Side-chain swaps in a minibinder against the soem-1 SH2 domain

The target is the SH2 domain of Caenorhabditis elegans protein soem-1.

Target sequence: YMEQNMNRVEAEKRLENRNLGDYLLRSRGEGSAALSLRATKGVVHIKIEWNGEKWVIGEGPLFRSISSAISFYRRHPLPIRGADHLVLKNQLKPV

Starting binder: NLEEEVEDSIDAVEQYIKYMPEESELYLQIAEILIKKGNKKLALEMLDELVDKIMESGNFKIYIDDDDDDDDDKKKNQ

Co-folded model of the target and the binder:
């Protein structure tokens, strides 16, 4: 599930009181999305990009879909530079 | 689903095989045997352990997006 019209400020507000690893997905259009994640020092935002063939987050593996990438990072800590390495936990549902 | 998760982990090992070629080839061979015997769960657990090892040893990073370029409602006068 992906939020279509949410900016990062709204994502930060929705995640500020959530548990570590809780997240939401935001559409950015043009073959890209954002993952907003509750980390130890606050909310971080990470790009999910289409490379012309598959989806990728940072220097991580390539995936056939954003759903596959999310499932992978529920099992593997995200190696985020400047934050704790966290697995994804609960996805926030739209209100 | 378990089948897609196994495929994703195989793809990850293959994408990074050059960092641990002998261990990756061995793990892929064992995973193939386990999948043929119907034990996809054990294959996934084994492949995931290797993927974590490769990603940690390779120092692969995900970068925080500091720029607010995903705020399309904000029109800045250039």

All structures and binding outcomes here are computational predictions, and none has been measured.

What happens when the binder takes the swaps valine 51 to isoleucine, aspartate 66 to proline and aspartate 67 to glycine? Val51, in helix 3, rests against target Phe72 and His76, while both loop aspartates lie by target Arg8. Computed binding is essentially unchanged, so the starting design remains the incumbent. Ile51 keeps the same partners, and position 67 loses a backbone hydrogen bond to Arg8.

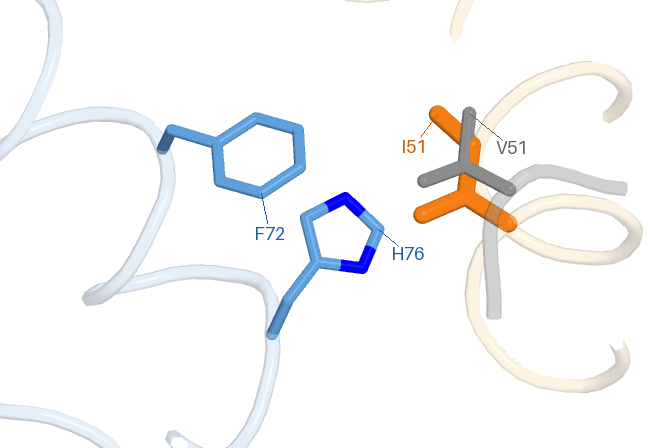
Valine 51 to isoleucine beside target Phe72 and His76, with the old side chain gray, the new one orange and target residues blue. The close-ups each come from a single predicted structure, whose polar contacts are dashed; the text goes by what most predictions agree on, which may be fewer bonds.

What about phenylalanine 60 to valine with aspartate 65 to serine? In the binder's loop, Phe60 contacts target Glu59, and Asp65 forms salt bridges with target Arg8 and Arg28. Computed binding goes up, and both swaps carry forward. Val60 still meets Glu59, while Ser65 gives up the bridges but keeps a backbone hydrogen bond to target His45. Smaller side chains may let the loop settle better.

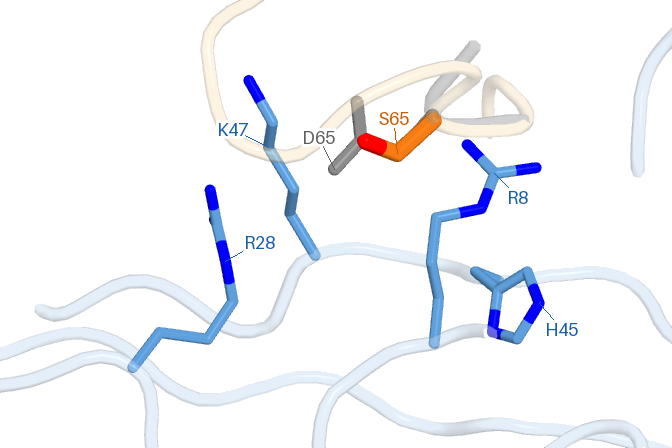
Aspartate 65 to serine near target Arg8, Arg28, His45 and Lys47.

How do tyrosine 16 to phenylalanine, methionine 46 to leucine and lysine 74 to aspartate fare? Only Tyr16, in helix 1, has steady contacts, lying on target Gly60 and Pro61 and hydrogen bonding to the backbone of Glu59 and Gly60. The variant is predicted to bind more tightly and becomes the incumbent. Phe16 keeps the packing, suggesting that the hydroxyl is dispensable, though the other swaps may contribute.

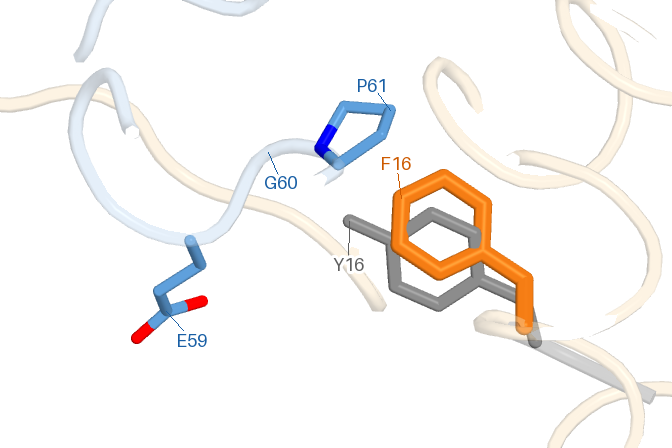
Tyrosine 16 to phenylalanine beside target Glu59, Gly60 and Pro61.

What follows from lysine 40 to leucine, glycine 58 to proline, valine 60 to glycine and lysine 61 to tyrosine? The first two lack steady contacts, Val60 touches target Glu59 and Pro79, and Lys61 bonds to Glu59 through its backbone. Computed binding goes down sharply. The binder shifts, positions 60 and 61 disengage, and its Ile62 loses target Ile46 and Ile57. Moving glycine and adding proline probably reshapes the loop.

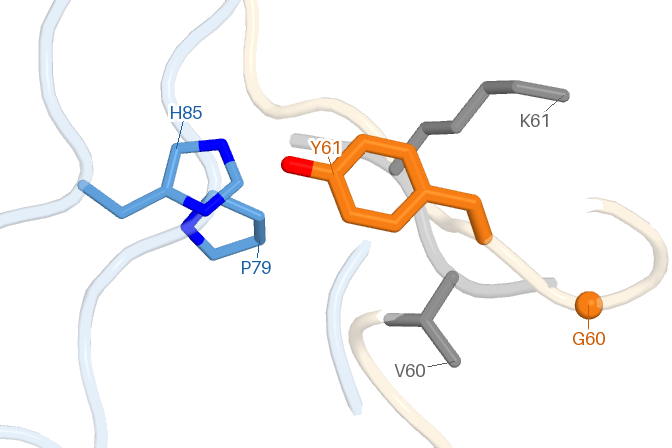
Lysine 61 to tyrosine and valine 60 to glycine near target Pro79 and His85, with the old binder overlaid on the new pose.

What is the effect of phenylalanine 16 to tyrosine, glutamate 56 to proline, valine 60 to proline and serine 65 to aspartate? Binder Glu56, in helix 3, hydrogen bonds to target His85, and the others sit as already described. The predicted effect is negative. Asp65 regains its salt bridges, but Pro56 loses His85 and may distort the helix.

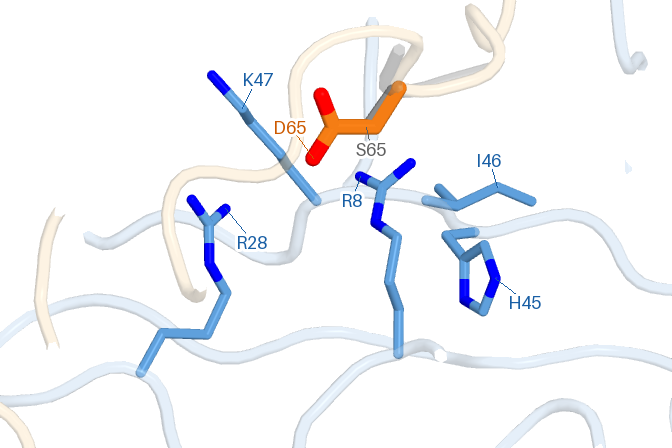
Serine 65 to aspartate among target Arg8, Arg28, His45 and Lys47.

How does the binder respond to alanine 12 to aspartate, glutamate 56 to alanine and aspartate 67 to alanine? Ala12 nestles against target Pro61 and Phe72, Glu56 holds target His85, and Asp67 grazes target Arg8. This variant underperforms badly in silico. Asp12 reaches target Arg75 but leaves Pro61, and the His85 contact disappears. A charge may be costly on this nonpolar patch.

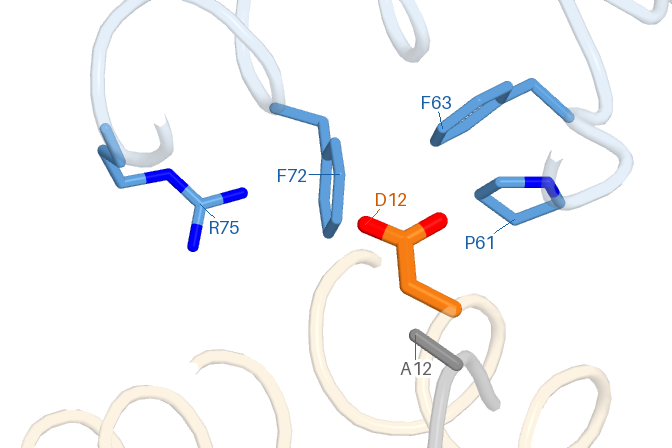
Alanine 12 to aspartate near target Pro61, Phe63, Phe72 and Arg75.

What comes of valine 51 to isoleucine, glutamate 56 to phenylalanine and isoleucine 62 to methionine? Val51 and Glu56 have their earlier partners, while binder Ile62 fills a pocket of target Ile46, Ile57, Tyr73, Leu78, Pro79 and Ile80. The combination is predicted to impair binding. Met62 misses Ile46, and Phe56 touches target His85 without a hydrogen bond. Either loss could be responsible.

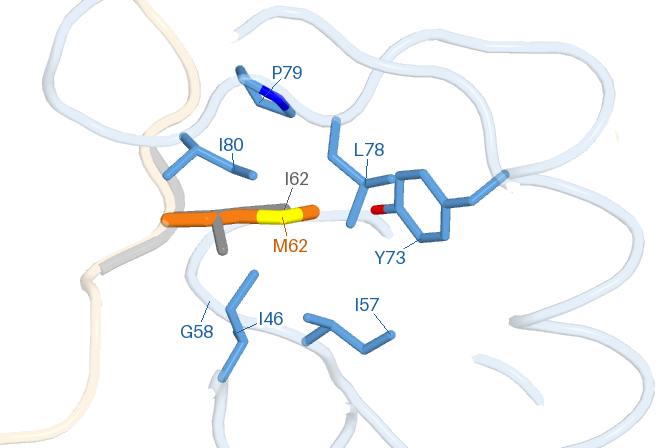
Isoleucine 62 to methionine amid target Ile46, Ile57, Tyr73, Leu78, Pro79 and Ile80.

Where do aspartate 52 to glutamate, asparagine 59 to aspartate and aspartate 66 to glutamate lead? Asp52 hydrogen bonds to target His76, Asn59 brushes target Glu59, and the Asp66 backbone bonds to target Arg8. Computed binding goes down. Glu52 keeps His76 and adds target Pro77, but Glu66 loses the Arg8 bond, and Asp59 may be repelled by Glu59.

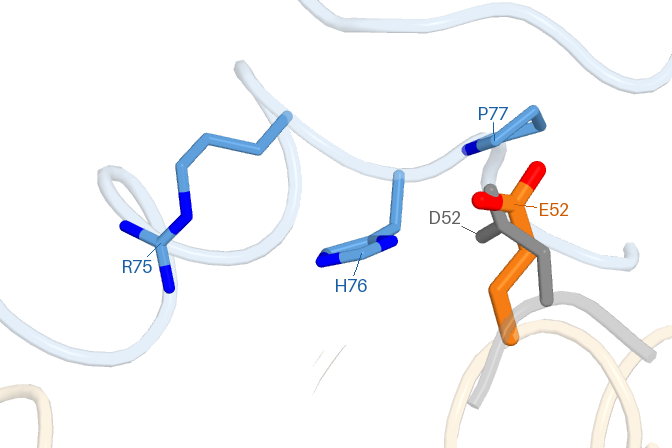
Aspartate 52 to glutamate beside target Arg75, His76 and Pro77.

What if the swaps are leucine 44 to glycine, aspartate 48 to asparagine and aspartate 68 to asparagine? Asp48 engages target Arg75 and His76, while Leu44 and Asp68 skim target Arg75 and Arg28, respectively. The variant is predicted to bind far more weakly. Neutral Asn48 keeps His76 but loses the Arg75 salt bridge, and Gly44 may also loosen helix 3.

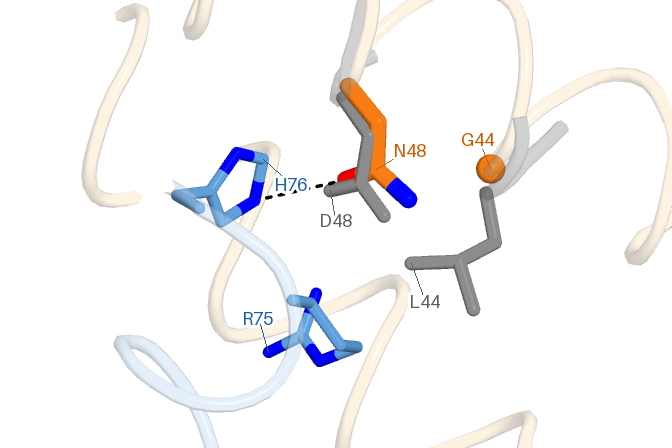
Aspartate 48 to asparagine and leucine 44 to glycine near target Arg75 and His76.

How does valine 60 to alanine do alongside aspartate 68 to glycine? Val60 leans on target Glu59 and Pro79, and Asp68 only just reaches target Arg28. The predicted effect is strongly negative. Ala60 makes only glancing contacts, and binder Lys61 loses a hydrogen bond to Glu59. Alanine may be too small to brace the loop, though Gly68 could also matter.

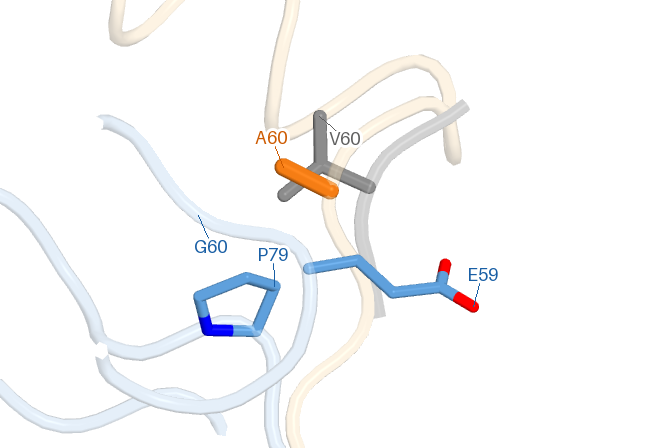
Valine 60 to alanine beside target Glu59, Gly60 and Pro79.

What results from aspartate 8 to serine, leucine 44 to lysine, isoleucine 62 to valine and isoleucine 64 to leucine? The first two make faint contacts, Ile62 occupies the pocket, and Ile64 covers target Val44 and Ile80. Computed binding goes down steeply. Leu64 keeps its partners, but Val62 loses most pocket contacts and its backbone bonds to target Pro79 and Arg81. That loss is a plausible cause, as is placing positive Lys44 near target Arg75.

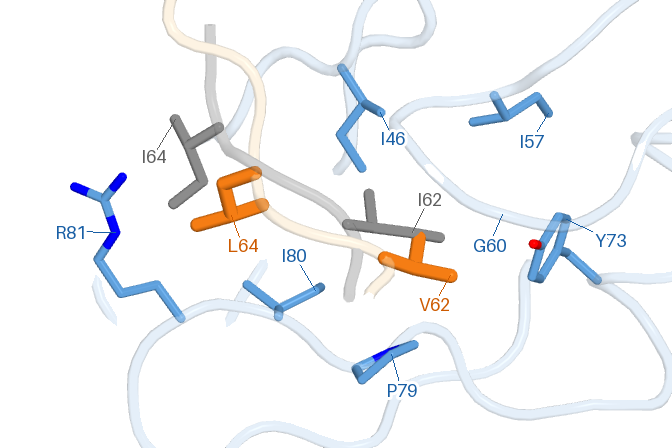
Isoleucine 62 to valine and isoleucine 64 to leucine among target Ile46, Ile57, Tyr73, Pro79 and Ile80.

What do glutamate 4 to arginine, glutamate 5 to alanine, valine 51 to isoleucine and aspartate 67 to glycine do together? Glu4 has no steady partner, Glu5 pairs with target Arg75, Val51 meets target Phe72 and His76, and Asp67 grazes target Arg8. The variant outperforms the incumbent in silico and replaces it. Ile51 keeps the same neighbors and Ala5 drops the salt bridge, so the contacts do not explain the gain.

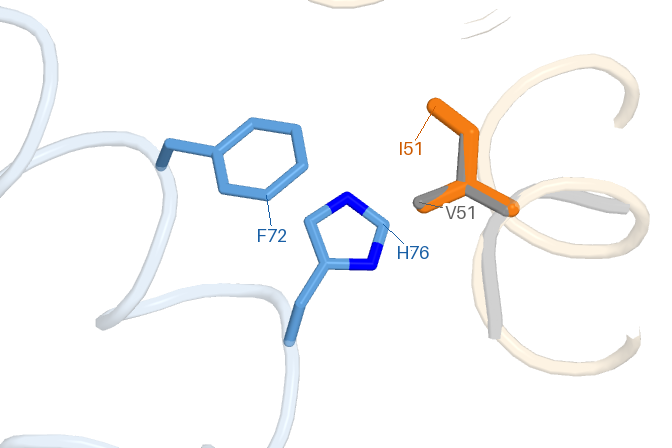
Valine 51 to isoleucine against target Phe72 and His76.

How about aspartate 8 to tyrosine, leucine 44 to phenylalanine, glutamate 56 to lysine and aspartate 74 to tyrosine? Glu56 bonds to target His85, and the others lightly touch target Ser68, Arg75 and Val9, respectively. The set is predicted to impair binding greatly. Phe44 settles against Arg75, but Lys56 leaves His85, and binder Asp70 loses its salt bridge to target Arg28. These polar losses may outweigh the added packing.

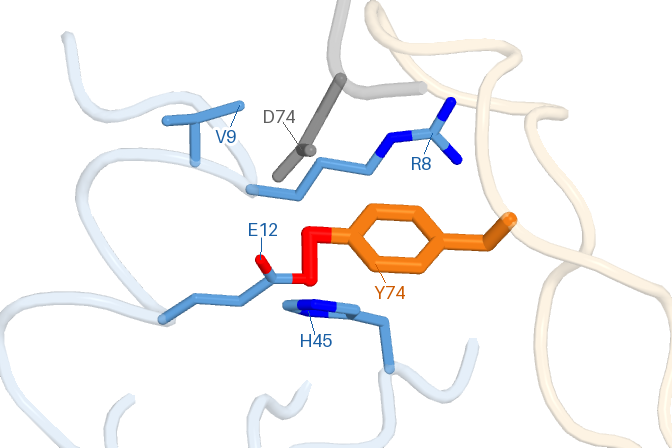
Aspartate 74 to tyrosine with target Arg8, Val9, Glu12 and His45, the old binder overlaid on the new pose.

What happens with lysine 61 to threonine, serine 65 to proline and lysine 76 to tyrosine? Backbone hydrogen bonds link Lys61 to target Glu59 and Ser65 to target Arg8 and His45, while Lys76 has no steady partner. This variant is predicted to bind more weakly. Thr61 keeps its bonds and adds contact with target Arg81. Pro65, which has no amide hydrogen, loses its bonds and is the likelier cause.

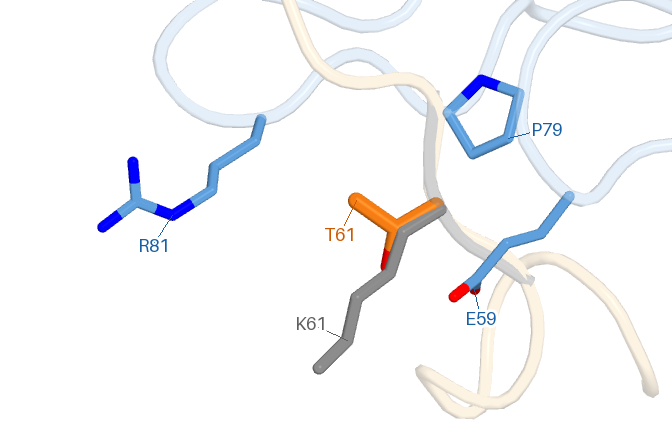
Lysine 61 to threonine near target Glu59, Pro79 and Arg81.

How does valine 60 to tyrosine fare with aspartate 74 to phenylalanine? Val60 contacts target Glu59, and Asp74 brushes target Val9. The pair underperforms by a wide margin in silico. Tyr60 gains contacts, including a hydrogen bond to target Tyr73, but binder Phe16 loses target Gly60 and binder Glu56 loses target His85. The ring may crowd its neighbors, and removing the charge at 74 may also cost something.

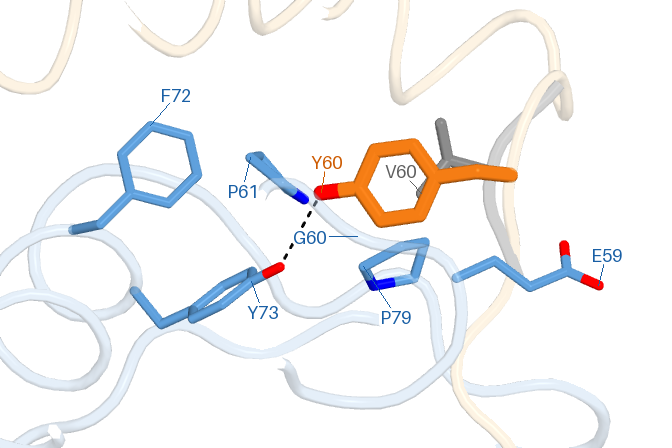
Valine 60 to tyrosine among target Glu59, Gly60, Pro61, Tyr73 and Pro79.

What follows from arginine 4 to isoleucine, phenylalanine 16 to tyrosine, aspartate 66 to phenylalanine and aspartate 74 to asparagine? Only Phe16 has firm contacts, with target Gly60 and Pro61. The predicted effect is large and negative. Tyr16 restores hydrogen bonds to the target backbone, but binder Ala12 and Ile51 lose target Phe72 and His76, respectively. Altered helix packing or a less acidic tail could be responsible.

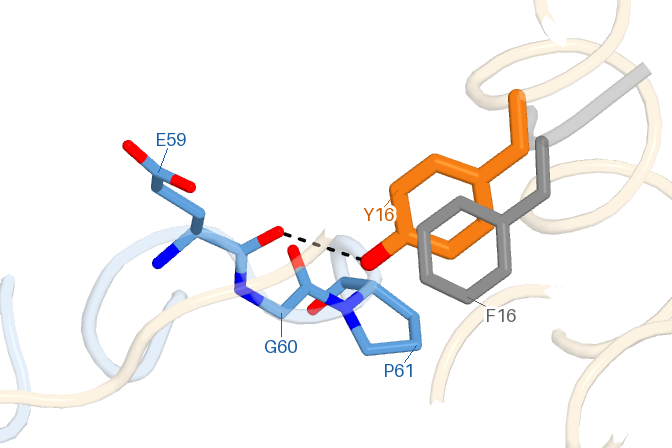
Phenylalanine 16 to tyrosine beside target Glu59, Gly60 and Pro61.

What comes of isoleucine 51 to histidine with aspartate 72 to tyrosine? Ile51 sits on target Phe72 and His76, and binder Asp72 skims target Arg8 and Arg28. Computed binding goes far down. His51 adds target Pro61, but binder Met55 loses target Phe72 and Pro79. A polar ring may disturb this hydrophobic cluster, although the tail also loses a charge.

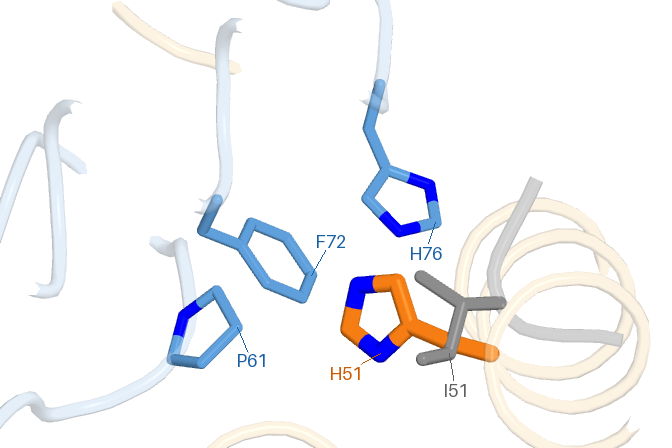
Isoleucine 51 to histidine near target Pro61, Phe72 and His76.

The best design overall is the incumbent carrying Arg4, Ala5, Phe16, Leu46, Ile51, Val60, Ser65, Gly67 and Asp74. It is predicted to bind far more tightly than the start, with a confidently modelled interface.

Final binder: NLERAVEDSIDAVEQFIKYMPEESELYLQIAEILIKKGNKKLALELLDELIDKIMESGNVKIYISDGDDDDDDDKKNQ

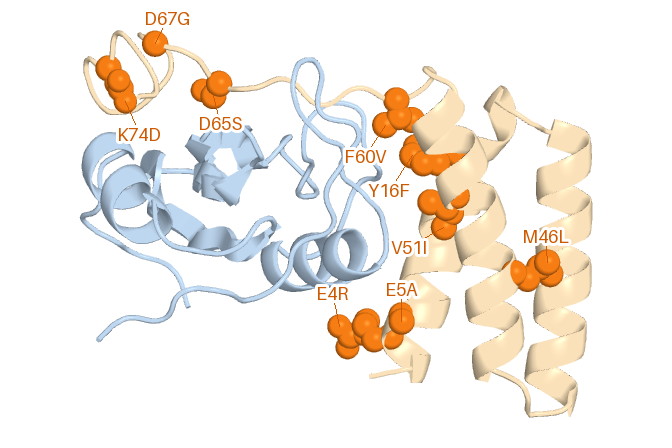
The final complex, with the target pale blue, the binder pale orange and side chains that differ from the start as orange spheres.

Because swaps always come in groups, preferences at single positions are inferences. The predictions favor a binder loop anchored by Ile62 in the target's hydrophobic pocket, with Ile64 alongside and a medium, branched valine at 60. Positions 61, 62 and 65 supply backbone hydrogen bonds, with serine favored at 65.

On the binder's helices, they favor small Ala12 and nonpolar Phe16, Ile51 and Met55 around target Pro61 and Phe72. Binder Asp48, Asp52 and Glu56 provide acidic partners for target Arg75, His76 and His85. An acidic tail suits the target's basic patch, where binder Asp70 pairs with target Arg26 and Arg28, and binder Asp71 with Arg26.

The predictions disfavor variants that replace Ile62 or Glu56, put very small or bulky residues at 60, bring polarity to 12 or 51, or place proline at 60 or 65. Extra salt bridges and hydrogen bonds are no assurance of a predicted gain when existing contacts give way.